# Fitting a nanobody to a bacterial steroid delta-isomerase

This site on bacterial steroid delta-isomerase poses a problem of mixed chemistry. Greasy side chains on its strands and helices lie close to arginines and acidic loops, so a binder has to cover nonpolar surface while accommodating charges of both signs.

Target sequence: MPTPTDLAQRQLDAYNSHDLEAFVACYHPEVEIRDFPAGTLRFSGHAAMRERYGPMFAQGTVHAALVGRVEEGAVVMDQEHVTGVGDEPLTAVAIYEVEGELIRRVWFVRPREEPAA

Starting nanobody: QVQLQESGGGLVQAGGSLRLSCAASGRRLSYFHMGWFRQAPGKEREFVAAIINNGGYTKYVDSVKGRFTISRDNSKNTVYLEMNSLKPEDTAVYYCGAVLPFYGLVDLEGDLDYWGQGTQVTVSS

In silico complex, binder last:
């Protein structure tokens, strides 16, 4: 039985391998992707995941380096440095909620560019 | 931050062509996925076209496929919309927008992080 940490790692490995179908397979068919802390639903389901991740995986340049990970019950929070999306690294936090052997919900703490001082 | 400025709008006869430009300052456009949206009077803003940060993927609303082409020139920090075979229905204010890629998670048809001021395109019949 995979732990929530095992599942978070499995999707991270698939992301870094640019393997779209392996990546999508880590998620519940009705997975919800949401903003944090507002909770706004961005999209749900496998078809929407393929649409949003497919083009970037086809580029073959993205890489997410795990900086820190916290697990509590069925929830895993990953802090990551993401490169290969643009010309500068991004810092991100993803929060995964696991149901059974699949990731059921994700919240992203979306980075915002700070206004000029 | 990034500031976006559209240009190239104007009045054109049906069947004609226009090229819109979106020039950026403050940040390199190669960092962003870019899109064009339009808003006609009394309507909600609608998606027109998008191009990912490296140019390898483009998407269009069905009503403009085959007529409009989005492109980017990173050396000029500019994104373009070539509009051919224009119709009166294409009359709108056209906005360019930019979104910062994140995990490859980009809703090209959704909310973008930065917007230009818009440029008017009017197609007379």

Every structure and binding effect here comes from calculation, with no measurement behind it. Numbering is sequential along each chain, with no antibody scheme applied. Swaps are always in the binder, and each mutant is compared with the reference, the best design up to that point.

## The CDR3 tip and neighboring loops

Y103L replaces a tyrosine that lies against the target's Glu80, Val82, Ala92 and Phe108. It also hydrogen-bonds to Glu80 and, through its backbone, to the target's Tyr15. Predicted binding is weaker, and the mutant cannot be placed reliably on the target. Leucine keeps the greasy character but has neither the ring nor the hydroxyl, which probably suit this partly polar surface.

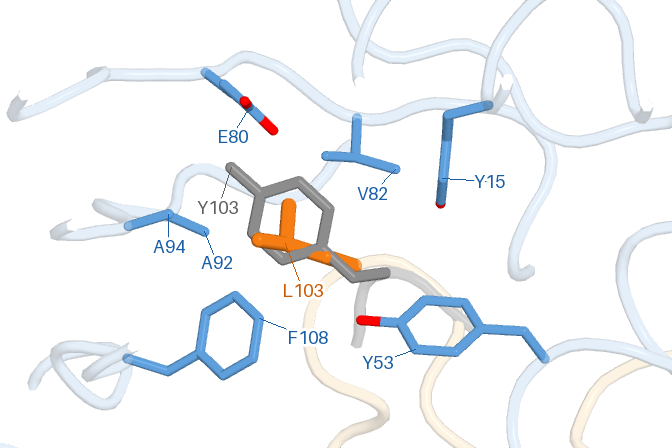
Y103L near the target's Glu80, Val82 and Phe108, with the old side chain gray, the new one orange and target residues blue. Dashes in these pictures mark polar contacts in a single prediction; the discussion ignores those that don't recur across predictions.

F32T+N53D changes a CDR1 phenylalanine with no lasting hold on the target and a CDR2 asparagine that hydrogen-bonds to the backbone of the target's Val85. The calculation disfavors the pair and finds no dependable pose. Aspartate cannot donate a hydrogen bond as asparagine can, and Phe32 may support the nanobody's own loops, so either swap could be responsible.

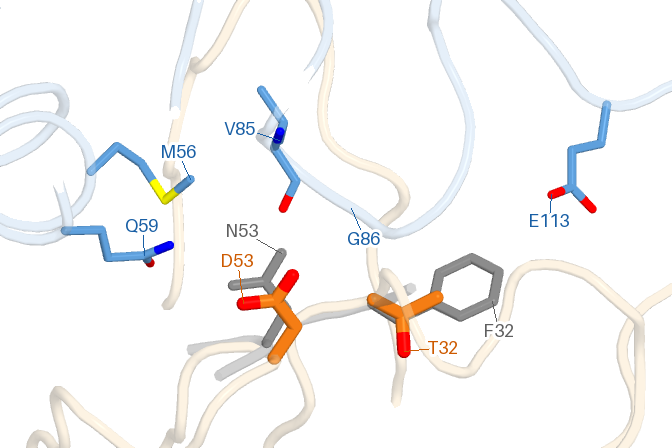
F32T+N53D laid onto the earlier design's pose, near the target's Gln59, Val85 and Gly86.

G104S adds a side chain where glycine only brushes the target's Tyr15, Arg52, Tyr53, Met56 and Val85. Predicted binding weakens, with the placement left uncertain. The loop may need tight clearance here, or backbone angles that glycine adopts most easily.

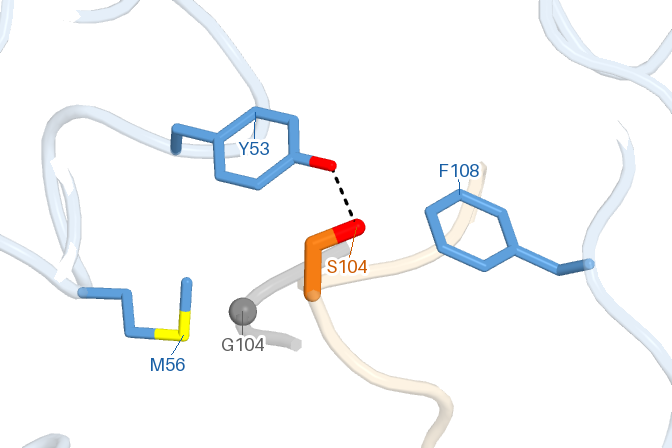
G104S beside the target's Tyr53, Met56 and Phe108.

## The polar rim

N54D+K59R+Y114F touches three peripheral positions. Asn54 rests against the target's Gln59, Lys59 forms a salt bridge with the target's Glu51, and Tyr114 leans on and hydrogen-bonds to the target's Glu113. The combination is disfavored by the calculation, and no trustworthy complex emerges. Each swap looks mild, but together they add an acid, reshape a cation and remove a hydroxyl, and their costs cannot be separated.

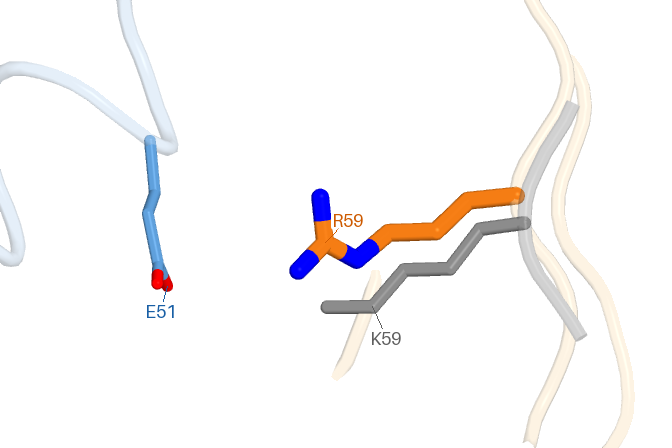
The K59R swap next to the target's Glu51.

R28N+K59Y replaces Arg28, which pairs with the target's Asp87, and Lys59, the partner of the target's Glu51. Predicted binding is again weaker, with no well-defined pose. Neutral side chains cannot make those salt bridges, so the acidic rim plausibly prefers positive partners, although neither swap is tested alone.

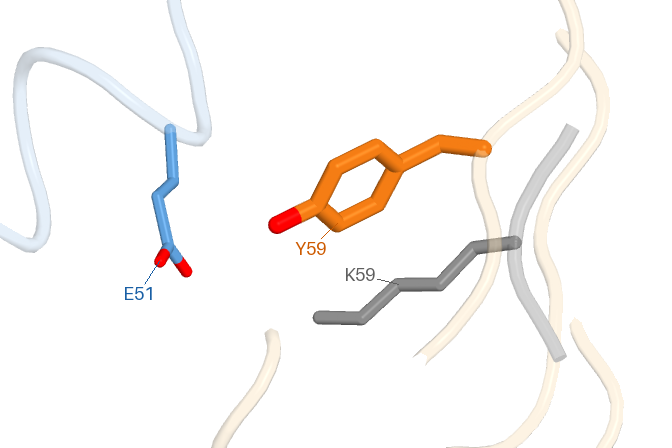
The K59Y swap next to the target's Glu51.

## Around the target's Arg110 and Phe108

In H33N+L100D+L112Y, the outgoing His33 grazes the target's Met56, Leu100 makes a backbone hydrogen bond to the target's Arg110, and Leu112 has no consistent contact. The calculation favors this mutant, and it becomes the reference.

Asp100 now forms a salt bridge with Arg110, while Asn33 and Tyr112 make no lasting contact. The nanobody also repositions. Its Tyr31 and Phe102 reach the target's Leu90, and its Tyr103 leaves the target's Glu80 and Val82 to hydrogen-bond with Asp35. The new charge pair is an attractive explanation, but with three swaps and a changed pose it cannot take sole credit.

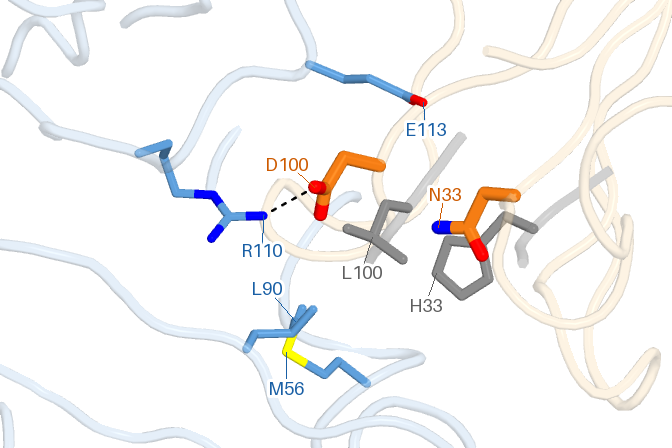
The L100D and H33N swaps, with the target's Met56, Leu90 and Arg110.

Y31W+I52Y+G104I enlarges three residues. Tyr31 sits against the target's Glu88 and Leu90, Ile52 against its Gln59, and Gly104 lightly meets its Arg52 and Met56. Predicted binding is weaker.

Ile104 does settle against the target's Arg52, Tyr53 and Met56, but Trp31 only skims Arg110 and the binder's Tyr52 finds no regular partner. The binder's Arg27 loses a salt bridge to Glu88, and its Asn53 and Pro101 let go of Val85. The added bulk seems to buy local packing at the expense of the surrounding fit.

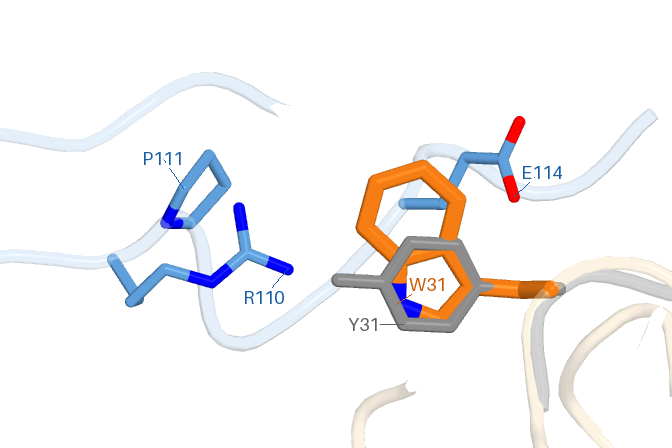
Y31W, with the old binder laid onto the new pose, near the target's Arg110, Pro111 and Glu114.

N53S+F102Y+Y103Q alters the asparagine bonded to the target's Val85 backbone and both aromatics at the CDR3 tip. Phe102 covers the target's Leu90, Ala92, Phe108 and Arg110. Tyr103 lies against the target's Arg42 and Phe108, hydrogen-bonding to Asp35 and, by its backbone, to Arg52. The calculation strongly disfavors the set and yields no reliable pose. Making the tip more polar could spoil its packing, though the shorter serine may contribute too.

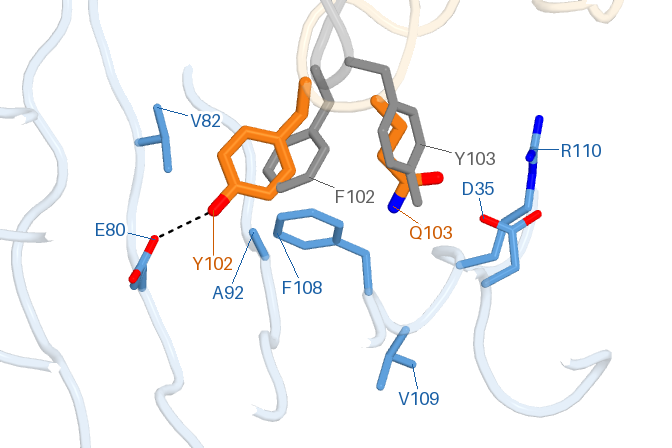
The F102Y and Y103Q swaps among the target's Asp35, Ala92, Phe108 and Arg110.

I52F+Y103R replaces the isoleucine touching the target's Gln59 and the tyrosine lying by its Asp35, Arg42 and Phe108. Predicted binding is much weaker, and the arrangement is unresolved. Arginine might pair with Asp35, but it would also bring positive charge toward the target's Arg42, Arg52 and Arg110. The larger side chain at binder position 52 may add to the cost.

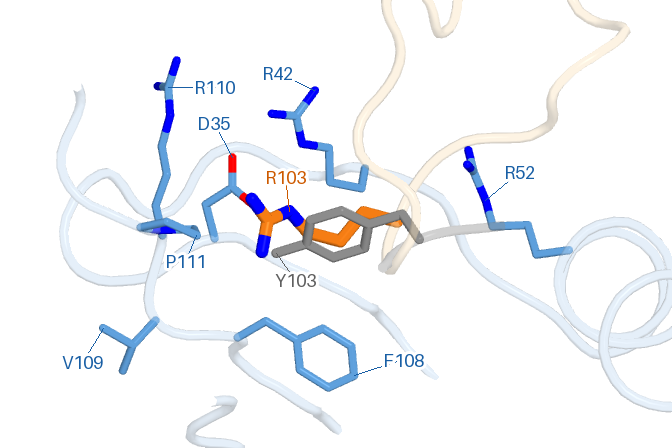
Y103R amid the target's Asp35, Arg42, Arg52 and Arg110.

D100E lengthens the acid that pairs with the target's Arg110 by one methylene. This is strongly disfavored by the calculation, which no longer settles on a pose. Since the charge is unchanged, reach and geometry probably matter, either for the salt bridge or for the shape of CDR3.

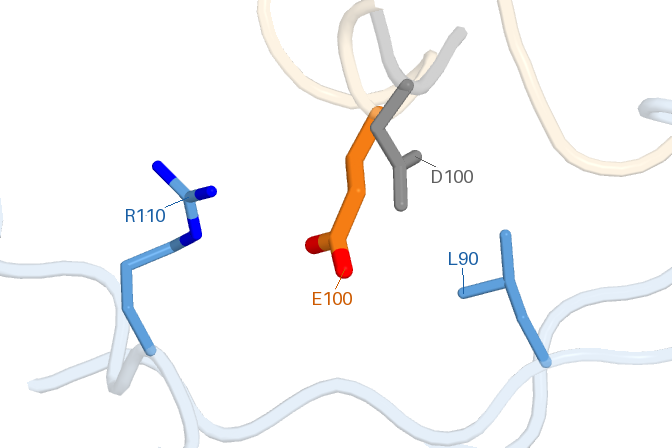
D100E beside the target's Leu90 and Arg110.

## The helix face and the adjoining strands

L105F replaces a leucine that, in the current pose, has only glancing contact with the target's Glu51 and Arg52. Predicted binding is stronger, and Phe105 joins the reference.

The new residue rests against the target's Pro55 and makes a main-chain hydrogen bond with the backbone of Arg52, while the binder's Asp111 loses a salt bridge to Arg42. Aromatic rings sit well against proline, and this one likely fills space that leucine leaves open, helping to seat the loop on the helix.

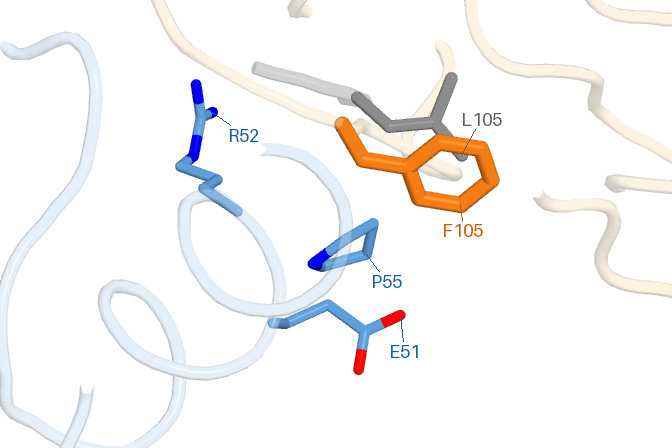
L105F by the target's Glu51, Arg52 and Pro55.

F102K puts a lysine in place of the ring covering the target's Leu90, Ala92, Phe108 and Arg110. The calculation disfavors it by a wide margin.

Lys102 still touches Phe108, and it hydrogen-bonds to the target's Val109 backbone and, through its own backbone, to the target's Tyr53. However, it gives up Leu90, Ala92 and Arg110, and the salt bridge between the binder's Asp100 and Arg110 disappears. New hydrogen bonds and scattered packing gains elsewhere apparently cannot repay the lost nonpolar cover and charge pair.

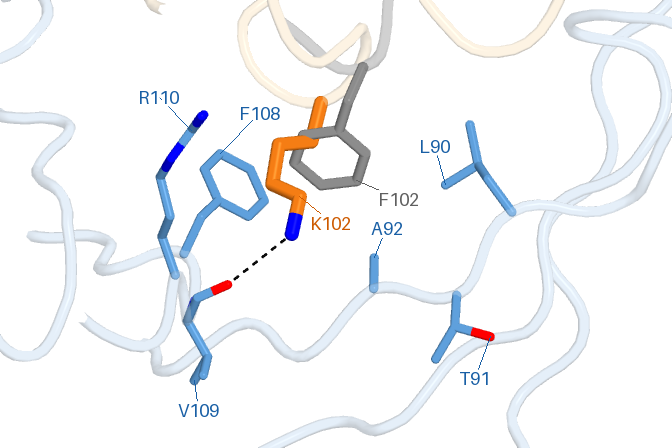
F102K among the target's Leu90, Ala92, Phe108, Val109 and Arg110.

S30R+P101I+F105E changes the serine hydrogen-bonded to the target's Asp87, the proline against its Val85, and the phenylalanine on its Pro55 and Arg52. Predicted binding falls sharply, without a credible pose. Glutamate would remove the ring from Pro55 and put an acid near the target's Glu51, but the two enlarged side chains could also crowd the interface.

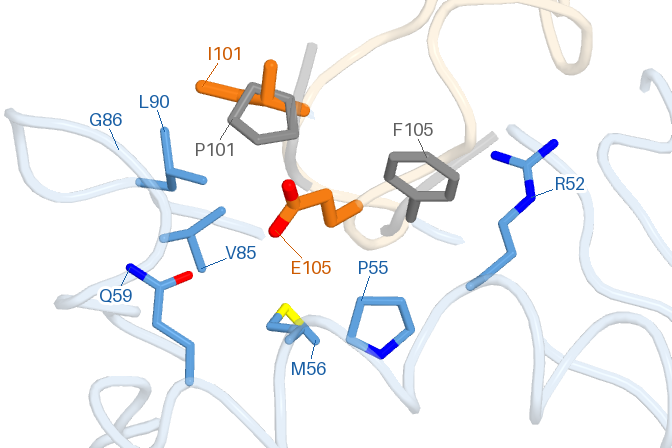
The F105E and P101I swaps, with the target's Arg52, Pro55, Met56 and Val85.

## The flanking loops and the center of CDR3

Y31Q+Y57M replaces two tyrosines, Tyr31 on the target's Glu88 and Leu90 and Tyr57 on its Pro55. The pair is disfavored by the calculation.

Met57 keeps the Pro55 contact, but Gln31 only brushes Glu88 and the nanobody shifts. The binder's Arg27 parts from Glu88, its Ser30 from Asp87 and its Ile52 from Pro55. Losses around CDR1 suggest that Tyr31 helps seat that loop, though the methionine may share the blame.

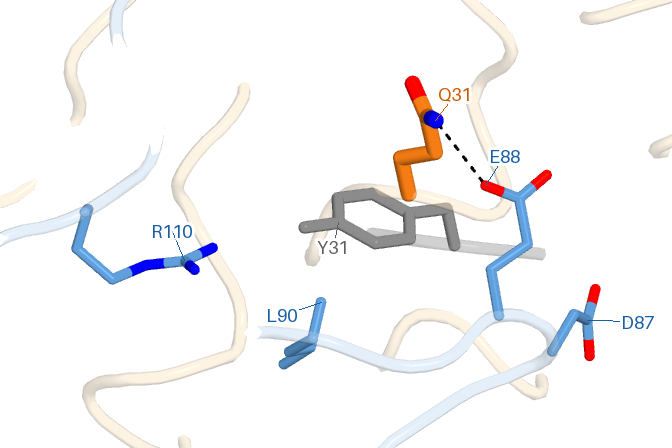
Y31Q near the target's Asp87, Glu88 and Leu90.

Y103D puts a short acid in place of the tyrosine that contacts the target's Asp35, Arg42, Arg52 and Phe108. Predicted binding is far weaker, and no pose can be trusted. Despite the nearby arginines, aspartate probably leaves too much surface uncovered, and it may be repelled by Asp35.

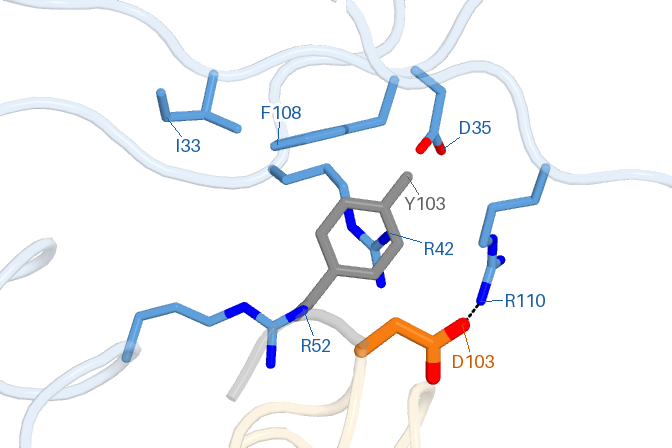
Y103D surrounded by the target's Asp35, Arg42, Arg52 and Phe108.

S30I+Y57H replaces the serine bonded to the target's Asp87 and the tyrosine against its Pro55. The calculation strongly disfavors this mutant and cannot position it with confidence. Isoleucine has no hydroxyl to offer Asp87, and histidine is a smaller, more polar cover for proline. Either change could account for the result.

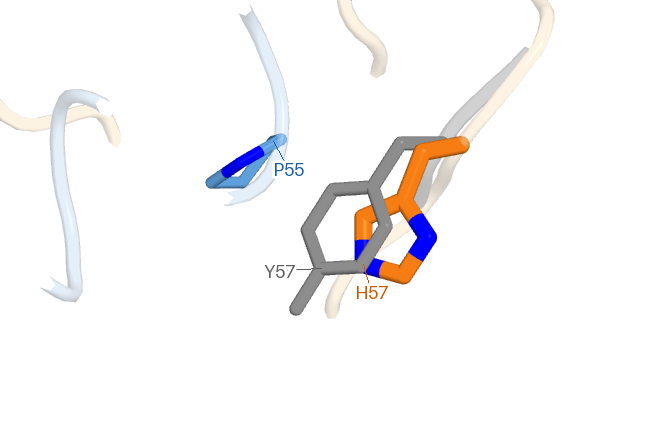
Y57H laid onto the earlier design's pose, beside the target's Pro55.

Y103I tries a branched hydrophobe in place of the ring that lies against the target's Arg42 and Phe108 and bonds to its Asp35. Predicted binding is much weaker, with no dependable placement. Taken with the leucine and aspartate results, this suggests that the position needs tyrosine's broad, flat shape, and that neither greasiness nor polarity is enough.

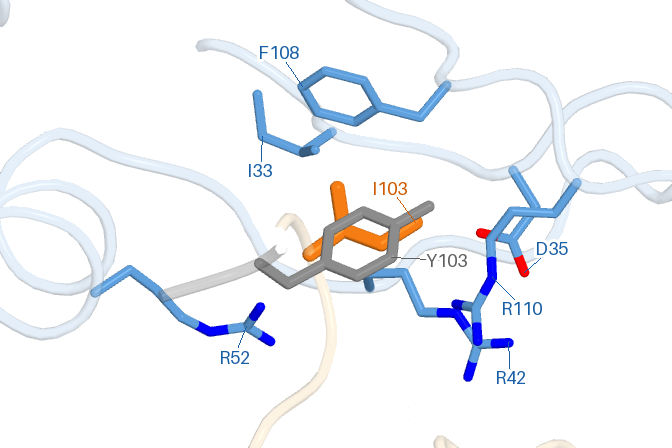
Y103I among the target's Ile33, Asp35, Arg42 and Phe108.

P101A+D111G trims a proline that sits against the target's Val85 and an aspartate that now pairs with the target's Arg52. The calculation strongly favors the pair, and both swaps enter the reference.

Ala101 only grazes the target's Met56 and Val85, and Gly111 has faint contact with its Arg42 and Arg52. The binder's Tyr31 gains a hydrogen bond to Glu88, but its Arg27 loses Glu88, its Val106 loses Arg52, and its Tyr103 loses the bond to Asp35. These contacts do not explain the gain. Both swaps loosen the backbone, so CDR3 may adopt a less strained shape, though neither is tested separately.

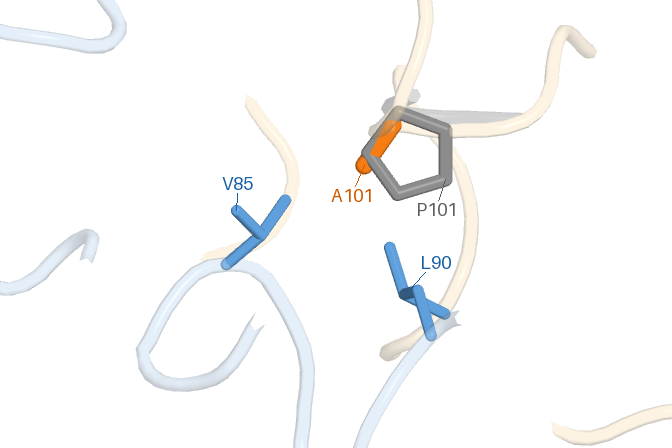
The P101A swap near the target's Val85 and Leu90.

## The assembled interface

The best design overall carries H33N+L100D+P101A+L105F+D111G+L112Y. Its predicted binding is far stronger than that of the starting nanobody, and its interface is modelled with confidence.

Final sequence: QVQLQESGGGLVQAGGSLRLSCAASGRRLSYFNMGWFRQAPGKEREFVAAIINNGGYTKYVDSVKGRFTISRDNSKNTVYLEMNSLKPEDTAVYYCGAVDAFYGFVDLEGGYDYWGQGTQVTVSS

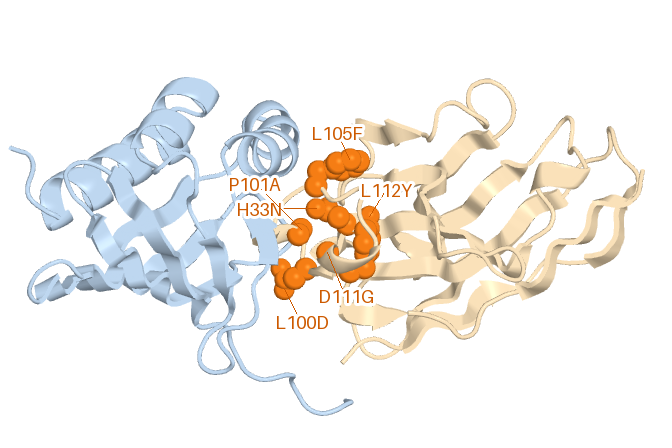
The whole final complex, with the target pale blue, the binder pale orange and side chains that differ from the start as orange spheres.

## What this target wants

The predictions favor an aromatic center in CDR3. Phe102 covers the target's Leu90, Ala92, Phe108 and Arg110, Tyr103 lies against its Arg42 and Arg110, and Phe105 meets its Pro55. Beside them, position 100 prefers the short acid aspartate to glutamate as a partner for Arg110. Small residues suit the loop, with glycine kept at 104 and Ala101 and Gly111 favored as a pair.

The rim is supported only by combined swaps, so the advice there is less certain. The models favor keeping Arg28 and Ser30 on the target's Asp87, Tyr31 on its Glu88 and Leu90, Tyr57 on its Pro55, and Lys59 on its Glu51. The binder's Ile52, Asn53 and Asn54 gather around the target's Gln59, with Asn53 also bonding to the Val85 backbone. The binder's Asp113 pairs with the target's Arg42 and its Tyr114 bonds to Glu113, while its Asp107 remains near the like-charged Glu51.

The calculations argue against charged or aliphatic replacements for the aromatics at 102 and 103, added bulk at 104, and neutralizing the rim's positive partners together. They also caution against judging a swap by the contacts it adds, since the fit of the whole loop appears to matter more.